# Reviewing a nanobody design against ThiI

The starting design is a 119-residue nanobody (VHH) set against a largely helical face of the thiamine biosynthesis protein ThiI from Gammaproteobacteria, whose sequence here may be a single domain. All structures and binding outcomes below are computed predictions, and none comes from an assay.

Target sequence: MKQKDNYITQQLEVIRSFGINDVILDIRTPDEQEESPLLLKNIVMQHLPFYKLSSHFATLDQSKCYLLYCTNGVMSRLQVLYLREQGFNNVKTYYIYD

Starting nanobody: QVQLVESGGGLVQAGGSLRLSCAASGYTDSILFLGWYRQAPGKERELVAGIVVDSGKIYYADSVKGRFTISRDNAKNTVYLQMNSLKPEDTAVYYCAAFVSYGGYSIYWGQGTQVTVSS

Computed backbone of the complex, before any changes:
């Protein structure tokens, strides 16, 4: 196990219900969100574009679990992996089923 | 394994240009995303630009939109970052990064190349 390597083995989780402390964090750009609004029920939603995550994630309520959303899942998985390497464990990927 | 070698950094005056290169080798067929992070002294490492390999979708941080252009040469597994209209706040070590799916998910990093923009 190498401490300086930025990799972890992750399973892609399918989330079908939300816990009381879950927050959807839409990491898409403002333009993407405007073009394809994310409309979910029974969940708190926040917006924080991917390019602000590293500087702003620590300012979010750390008692919440943030479920990172992007359209195809590549950016969200990358950002979850990166944030976990920085020591944040309150972060998971989220996909929306059709 | 994926190996990443950056080049093209250096010292440049404000308003100038630099072009960074990153050559990827090894299990490159497993790369999902290839791009650039940067880290200024005392700052968090931040994603600057990247390309999703299979779709070609390109991402830029707002701070570099319109000034930086990312491109990829598929035949050489090389990604480039053209940096125009450089500002002192662009001063950082620039790291090539590969997001890889091979038996799990991993981020591989280059050793970094220094970009210094003098006023």
């Amino acid at each position: 196990m190498k401490q300086k390597d930025n990799y972890i083995t992750q399973q892609l989780e399918v989330i079908r219900s939300f816990g009381i402390n879950d927050v959807i964090l839409d990491i898409r750009t403002p333009d993407e969100q405007e073009e394809s609004p994310l409309l979910l029920k029974n969940i708190v939603m926040q917006h924080l574009p991917f390019y602000k995550l590293s500087s702003h994630f620590a300012t979010l309520d750390q008692s919440k679990c943030y479920l990172l959303y992007c359209t195809n899942g590549v950016m969200s998985r990358l950002q979850v992996l990166y944030l976990r390497e920085q020591g944040f464990n309150n972060v998971k990927t989220y996909y929306i089923y059709d | 394994q994926v190996q990443l070698v950056e080049s093209g950094g250096g010292l440049v005056q404000a308003g100038g240009s630099l072009r960074l290169s990153c050559a990827a080798s090894g299990y490159t067929d497993s790369i999902l995303f290839l791009g650039w992070y940067r880290q200024a002294p005392g700052k968090e490492r931040e994603l600057v630009a990247g390309i999703v390999v299979d779709s070609g979708k390109i991402y830029y941080a707002d701070s570099v939109k319109g000034r930086f252009t990312i491109s990829r040469d598929n035949a050489k597994n090389t990604v480039y970052l053209q940096m125009n209209s450089l500002k002192p706040e662009d001063t950082a070590v620039y790291y090539c990064a590969a997001f890889v799916s091979y038996g799990g998910y991993s981020i591989y990093w280059g050793q970094g190349t220094q970009v210094t923009v003098s006023s």

Numbering runs sequentially along each chain rather than by an antibody scheme. Binder F33 in CDR1, V52 in CDR2, and F99 and I107 in CDR3 cover a hydrophobic strip formed by target V74, M75, L78, L81 and Y82. Binder L47 and Y59 meet target F50 and M75, and binder K57 forms a salt bridge with target E32. The framework adds hydrogen bonds, from the R45 backbone to target S54 and Y82 and from D62 to target Y51.

Each design is compared with the parent sequence, the best one so far.

## 1. I107->L

Binder I107 rests against target L78, L81 and Y82. If I107->L is introduced, binding is predicted to stay about the same. Leucine keeps target L81 and Y82 and trades L78 for E85, while binder S106 loses target Y7. An equally large hydrophobic side chain seems to serve about as well. The parent sequence is unchanged.

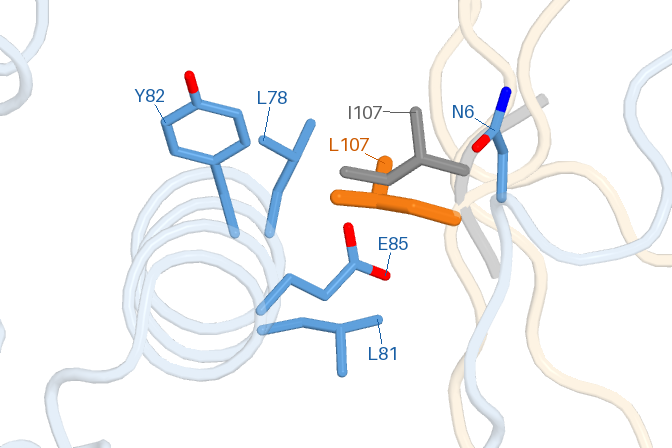
I107->L beside target L78, L81, Y82 and E85, with the old side chain gray, the new one orange and target residues blue. The close-ups each come from a single predicted structure, whose polar contacts are dashed; only those that persist from model to model count as bonds in the text.

## 2. Y59->S

Binder Y59, in CDR2, lies against target F50 and M75. Carrying Y59->S, the binder is expected to attach far less firmly. No reliable pose emerges, probably because serine is too small and polar to cover the surface the ring did. The parent sequence keeps Y59.

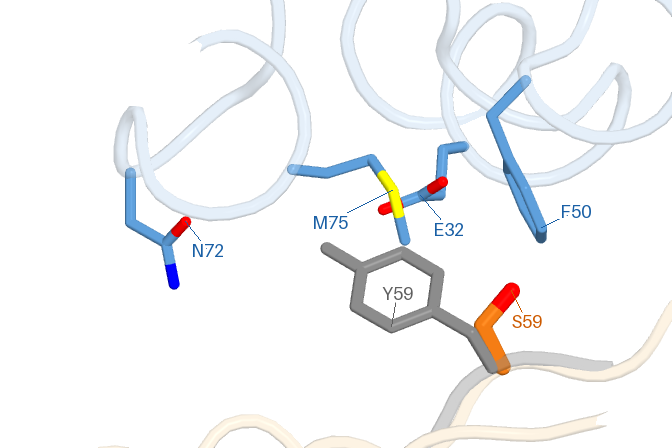
Y59->S laid onto the parent's pose, near target E32, F50 and M75.

## 3. Y105->F

Binder Y105, in CDR3, leans on target R77 and hydrogen-bonds to it. The prediction is that Y105->F leaves binding essentially unchanged. Phenylalanine gives up that bond but stays against target R77, reaches L12 and forms a backbone-to-backbone hydrogen bond with Q10. The hydroxyl therefore looks dispensable. The substitution is not carried forward.

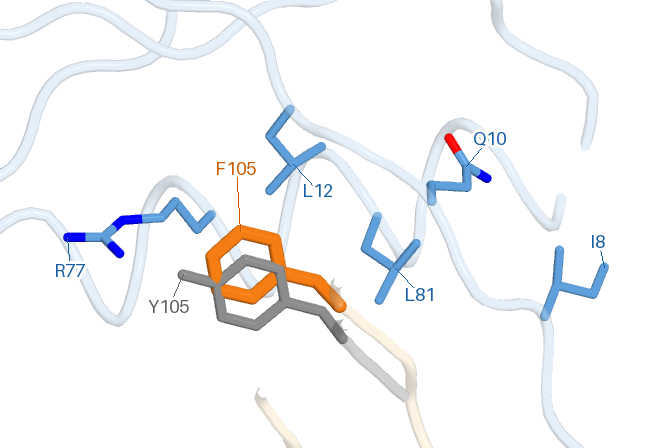
Y105->F among target Q10, L12 and R77.

## 4. V52->P and I107->Q

Binder V52 touches target V74, and I107 covers target L78, L81 and Y82. As modelled, V52->P with I107->Q is a large loss for binding, and the complex has no dependable arrangement. Proline may distort CDR2, and glutamine brings a polar amide to a hydrophobic patch. Either could be responsible, and both are dropped.

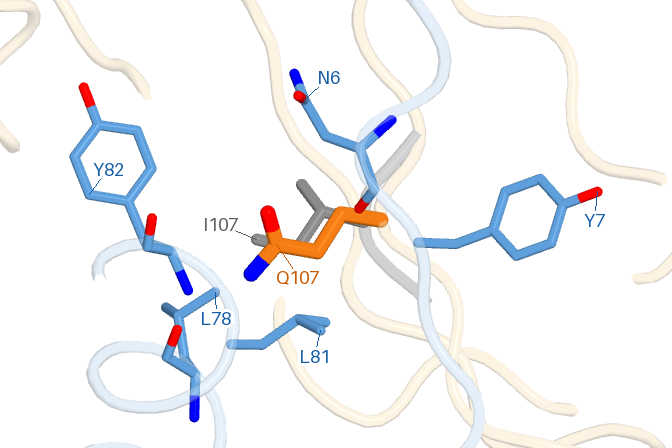
I107->Q laid onto the parent's pose, beside target L78, L81 and Y82.

## 5. L32->D

Binder L32, in CDR1, only grazes target V74 and R77. If L32->D is applied, predicted binding goes down sharply, with no trustworthy pose. Such light contacts do not explain the drop. Leucine may support the binder's own loops, or a charge may be costly beside the hydrophobic strip. L32 stays.

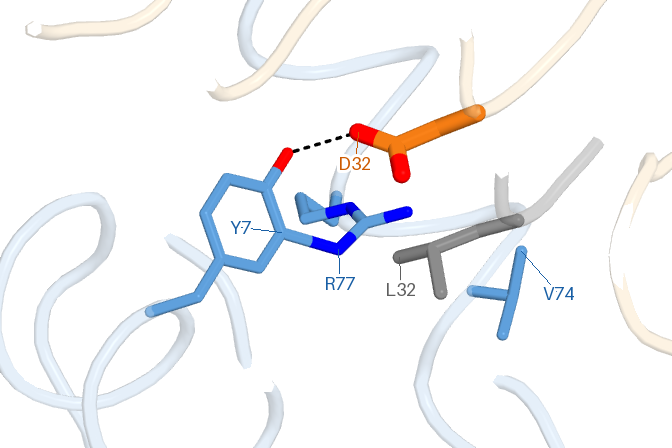
Binder L32->D near target Y7, V74 and R77.

## 6. I107->N

This design changes only binder I107, the partner of target L78, L81 and Y82. If I107->N is introduced, binding is predicted to weaken greatly. The binder's placement becomes uncertain. Since leucine is tolerated, the likely problem is a short, polar side chain where nonpolar bulk belongs. The parent sequence stands.

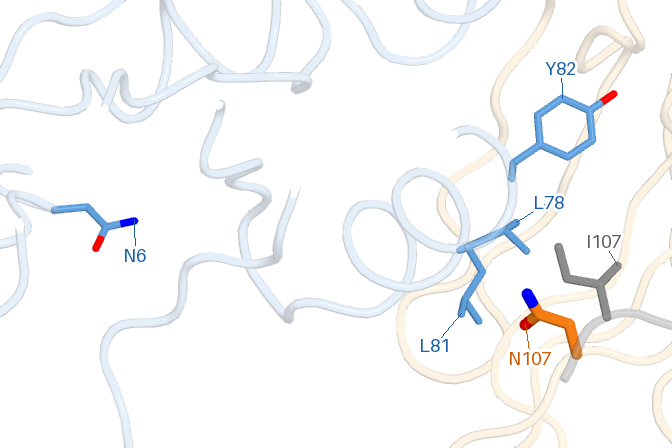
I107->N facing target L78, L81 and Y82.

## 7. I107->V

Valine is one carbon smaller than binder I107, which spans target L78, L81 and Y82. Carrying I107->V, the binder is predicted to attach much less firmly, and no convincing pose is found. Hydrophobicity alone is apparently insufficient, and the position seems to need the reach of isoleucine or leucine. I107 is retained.

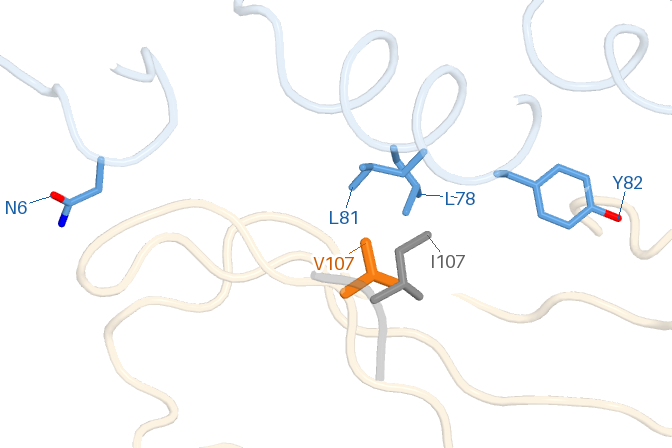
I107->V next to target L78, L81 and Y82.

## 8. Y59->W

Tryptophan enlarges the ring that binder Y59 presents to target F50 and M75. The expectation is that Y59->W weakens binding, though less than serine does. The pose is again unreliable. With both a smaller and a larger residue faring worse, the site probably suits a ring of tyrosine's size. Y59 remains.

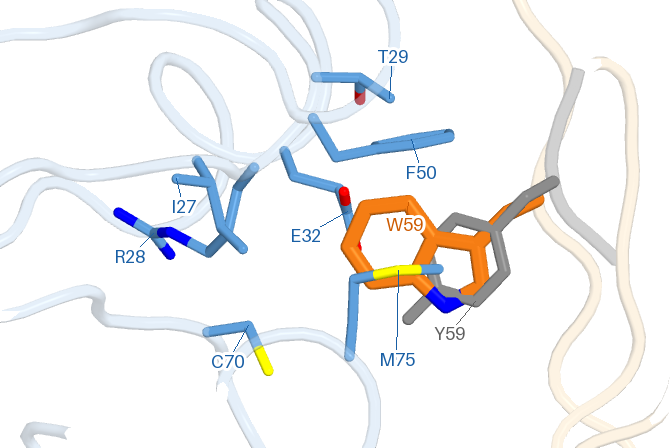
Y59->W surrounded by target residues including T29, E32, F50 and M75.

## 9. F33->Y and F99->R

Binder F33 contacts target V74, M75 and L78, while F99 contacts target V74, R77, L78 and L81. In the model, F33->Y with F99->R is a heavy loss for binding and leaves the pose unresolved. Both add polarity over the hydrophobic strip, and arginine may also repel target R77. Their effects cannot be separated, and neither is kept.

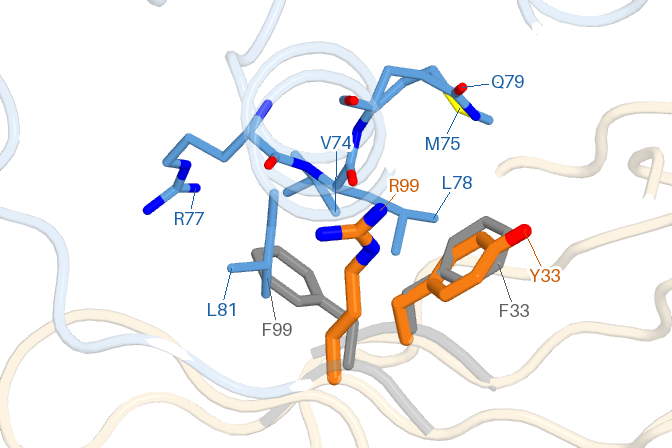
F99->R and F33->Y laid onto the parent's pose, by target V74, M75, R77, L78 and L81.

## 10. S106->G

Binder S106, in CDR3, sits against target Y7. If S106->G is applied, computed binding stays roughly flat. Glycine loses that contact and merely brushes target L81, which suggests the serine side chain contributes little. The parent sequence keeps S106.

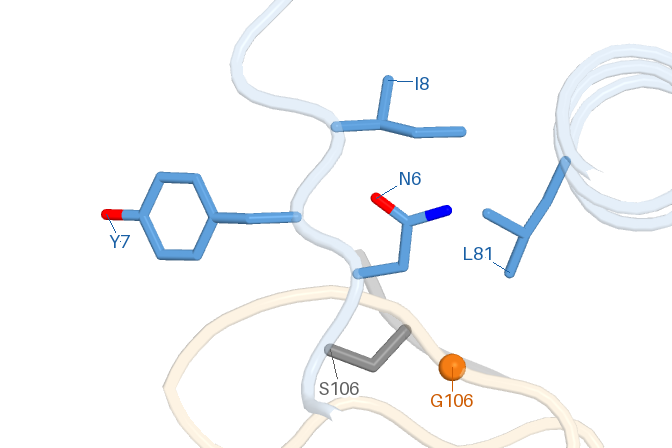
S106->G near target Y7, I8 and L81.

## 11. Y105->K

Lysine replaces binder Y105, which lies along target R77 and hydrogen-bonds to it. If Y105->K is introduced, binding is expected to weaken. The binder adopts a different pose, in which K105 has no consistent target partner. Given that phenylalanine is tolerated, losing the ring or placing a positive charge near target R77 is the probable cause. The substitution is dropped.

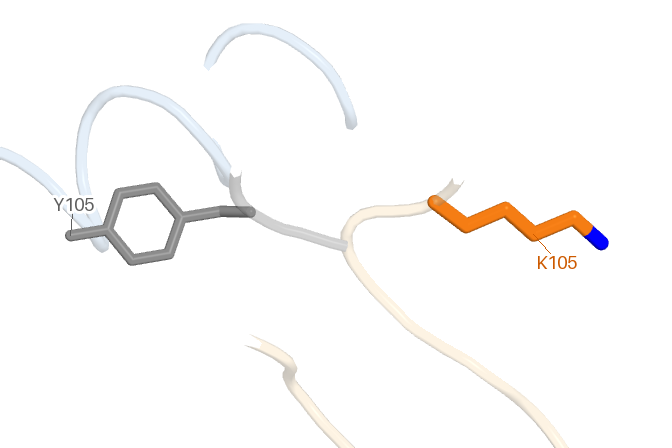
Y105->K with the parent laid onto the new pose, where no target residue is close enough to be drawn.

## 12. F33->L and Y105->R

Binder F33 covers target V74, M75 and L78, and Y105 engages target R77. Carrying F33->L and Y105->R, the binder is modelled as attaching far less firmly, with no credible pose. Arginine may share lysine's difficulty, and leucine may underfill the space left by F33, but neither is tested alone. The parent sequence is unchanged.

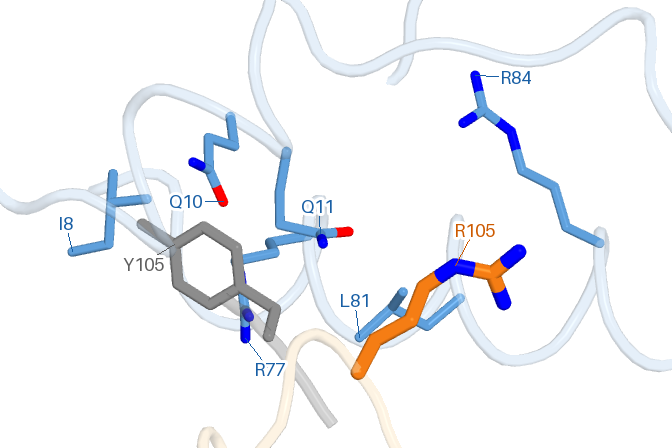
Y105->R near target Q10, R77, L81 and R84.

## 13. F33->R and I107->W

Binder F33 meets target V74, M75 and L78, and I107 continues along the strip over L78, L81 and Y82. The prediction is that F33->R with I107->W weakens binding severely. The binder finds no well-defined position. A buried charge at 33, crowding at 107, or both could account for this. Neither goes forward.

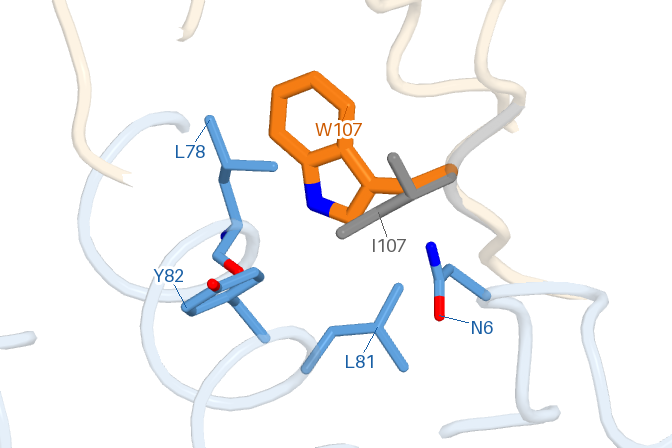
I107->W laid onto the parent's pose, beside target L78, L81 and Y82.

## 14. V52->T and Y102->R

Binder V52 touches target V74, while Y102, in CDR3, has no lasting target contact. As computed, V52->T with Y102->R is a gain for binding. Threonine, similar in shape to valine, keeps the contact with target V74, and R102 also lacks a steady partner. These contacts do not explain the gain, and neither substitution can take sole credit. Both enter the parent sequence.

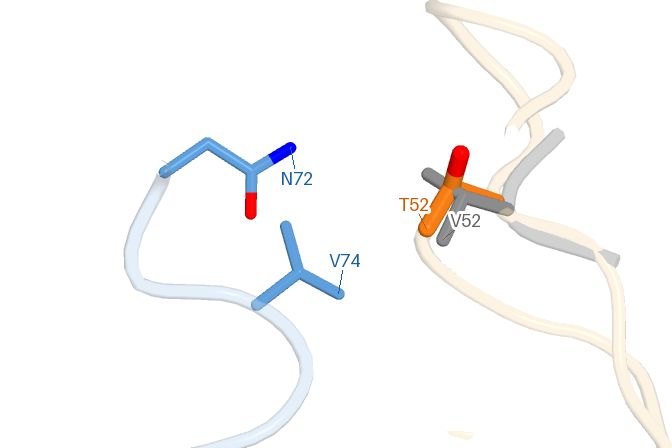
V52->T beside target N72 and V74.

## 15. F99->Y and Y105->A

Binder F99 lies on target V74, R77, L78 and L81. In the updated parent, Y105 touches target L12 and R77 and makes a backbone-to-backbone hydrogen bond with Q10. If F99->Y and Y105->A are applied, predicted binding goes down steeply and the pose becomes doubtful. The added hydroxyl may crowd the strip, or the missing ring may loosen CDR3. Both are discarded.

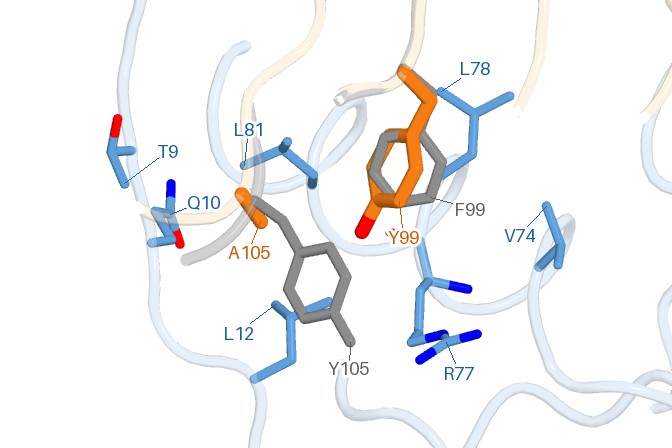
F99->Y and Y105->A laid onto the parent's pose, with target Q10, L12, V74, R77, L78 and L81.

## 16. Y105->R and S106->Y

Binder Y105 engages target Q10, L12 and R77, and S106 now skims target I8, T9 and L81. If Y105->R and S106->Y are introduced, binding is predicted to weaken substantially, with no reliable placement. Charge near target R77 is again a suspect, as is added bulk at 106. The parent sequence stands.

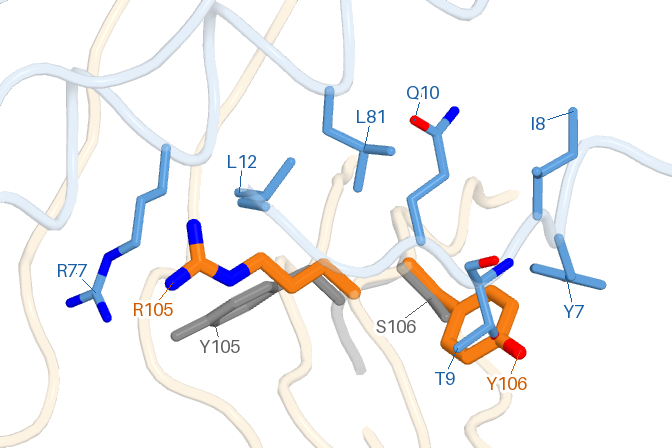
Y105->R and S106->Y laid onto the parent's pose, near target I8, T9, Q10, L12 and R77.

## 17. Y105->F and S106->Q

The same binder pair changes, Y105 against target Q10, L12 and R77, and S106 lightly against target I8, T9 and L81. Carrying Y105->F and S106->Q, the binder is expected to attach much less firmly. No clear pose results. Y105->F alone is neutral in design 3, so suspicion falls on glutamine's size, although that comparison uses a different parent. Neither is retained.

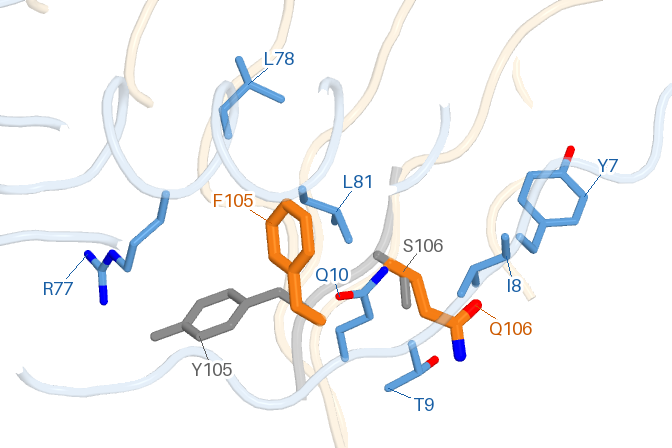
Y105->F and S106->Q laid onto the parent's pose, near target I8, T9, Q10, R77 and L81.

## 18. F99->L

Binder F99 spreads across target V74, R77, L78 and L81. The prediction is that F99->L strengthens binding considerably. Leucine keeps only target V74 and L78, but the framework gains contacts: binder Y37 reaches target L78, R45 settles against target Y82, and W109 hydrogen-bonds to target E85. A smaller side chain that remains nonpolar plausibly lets the whole binder seat more closely. F99->L joins the parent sequence.

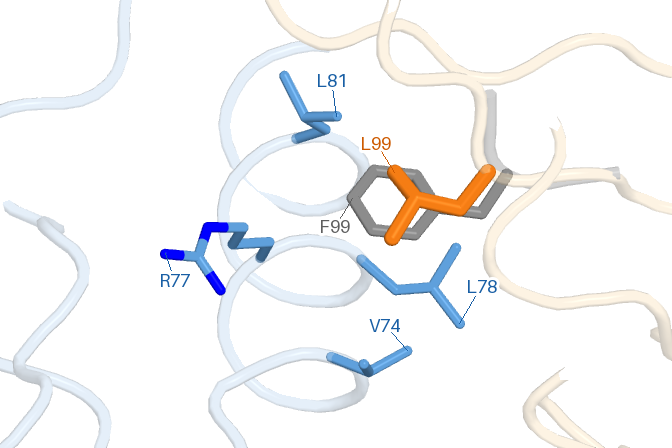
F99->L beside target V74, R77, L78 and L81.

## The resulting design

The best design carries V52->T, F99->L and Y102->R. It is predicted to bind far better than the start, and its interface is modelled with confidence.

Final sequence: QVQLVESGGGLVQAGGSLRLSCAASGYTDSILFLGWYRQAPGKERELVAGITVDSGKIYYADSVKGRFTISRDNAKNTVYLQMNSLKPEDTAVYYCAALVSRGGYSIYWGQGTQVTVSS

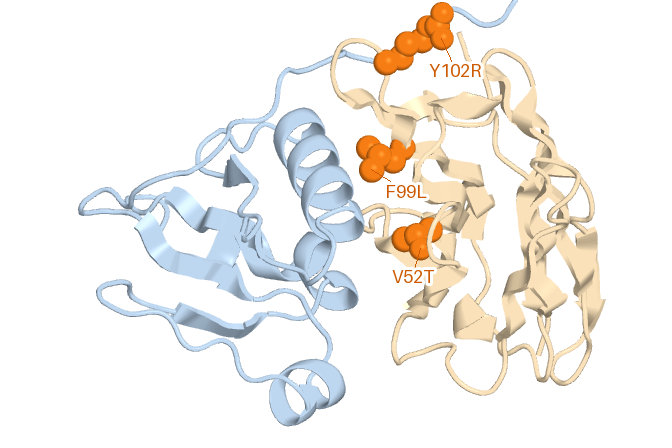
The whole final complex, with the target pale blue, the binder pale orange and the side chains that differ from the start as orange spheres.

## What this target wants from a binder

The predictions favor closely fitted nonpolar side chains over target V74, M75, L78, L81 and Y82. At binder position 99, leucine is preferred to phenylalanine. Position 107 takes isoleucine or leucine, while valine and asparagine fare much worse. F33 is worth keeping, though its replacements are only tested alongside other substitutions.

At the edges, the predictions favor tyrosine at binder 59 against target F50 and M75, an aromatic ring at 105 beside target R77, and probably a small residue at 106. T52 and R102 are supported only as a pair. The salt bridge from binder K57 to target E32 and the framework contacts with target F50, Y51, S54 and Y82 are present in both the starting and final models, but no substitution probes them.

The modelled results argue against an acid at binder 32, a positive charge at 105, a much smaller or larger residue at 59, and added polarity over the hydrophobic strip. They also suggest judging a side chain by how well it lets the whole interface close, since L99 touches less of the target than F99 yet gives the largest predicted gain.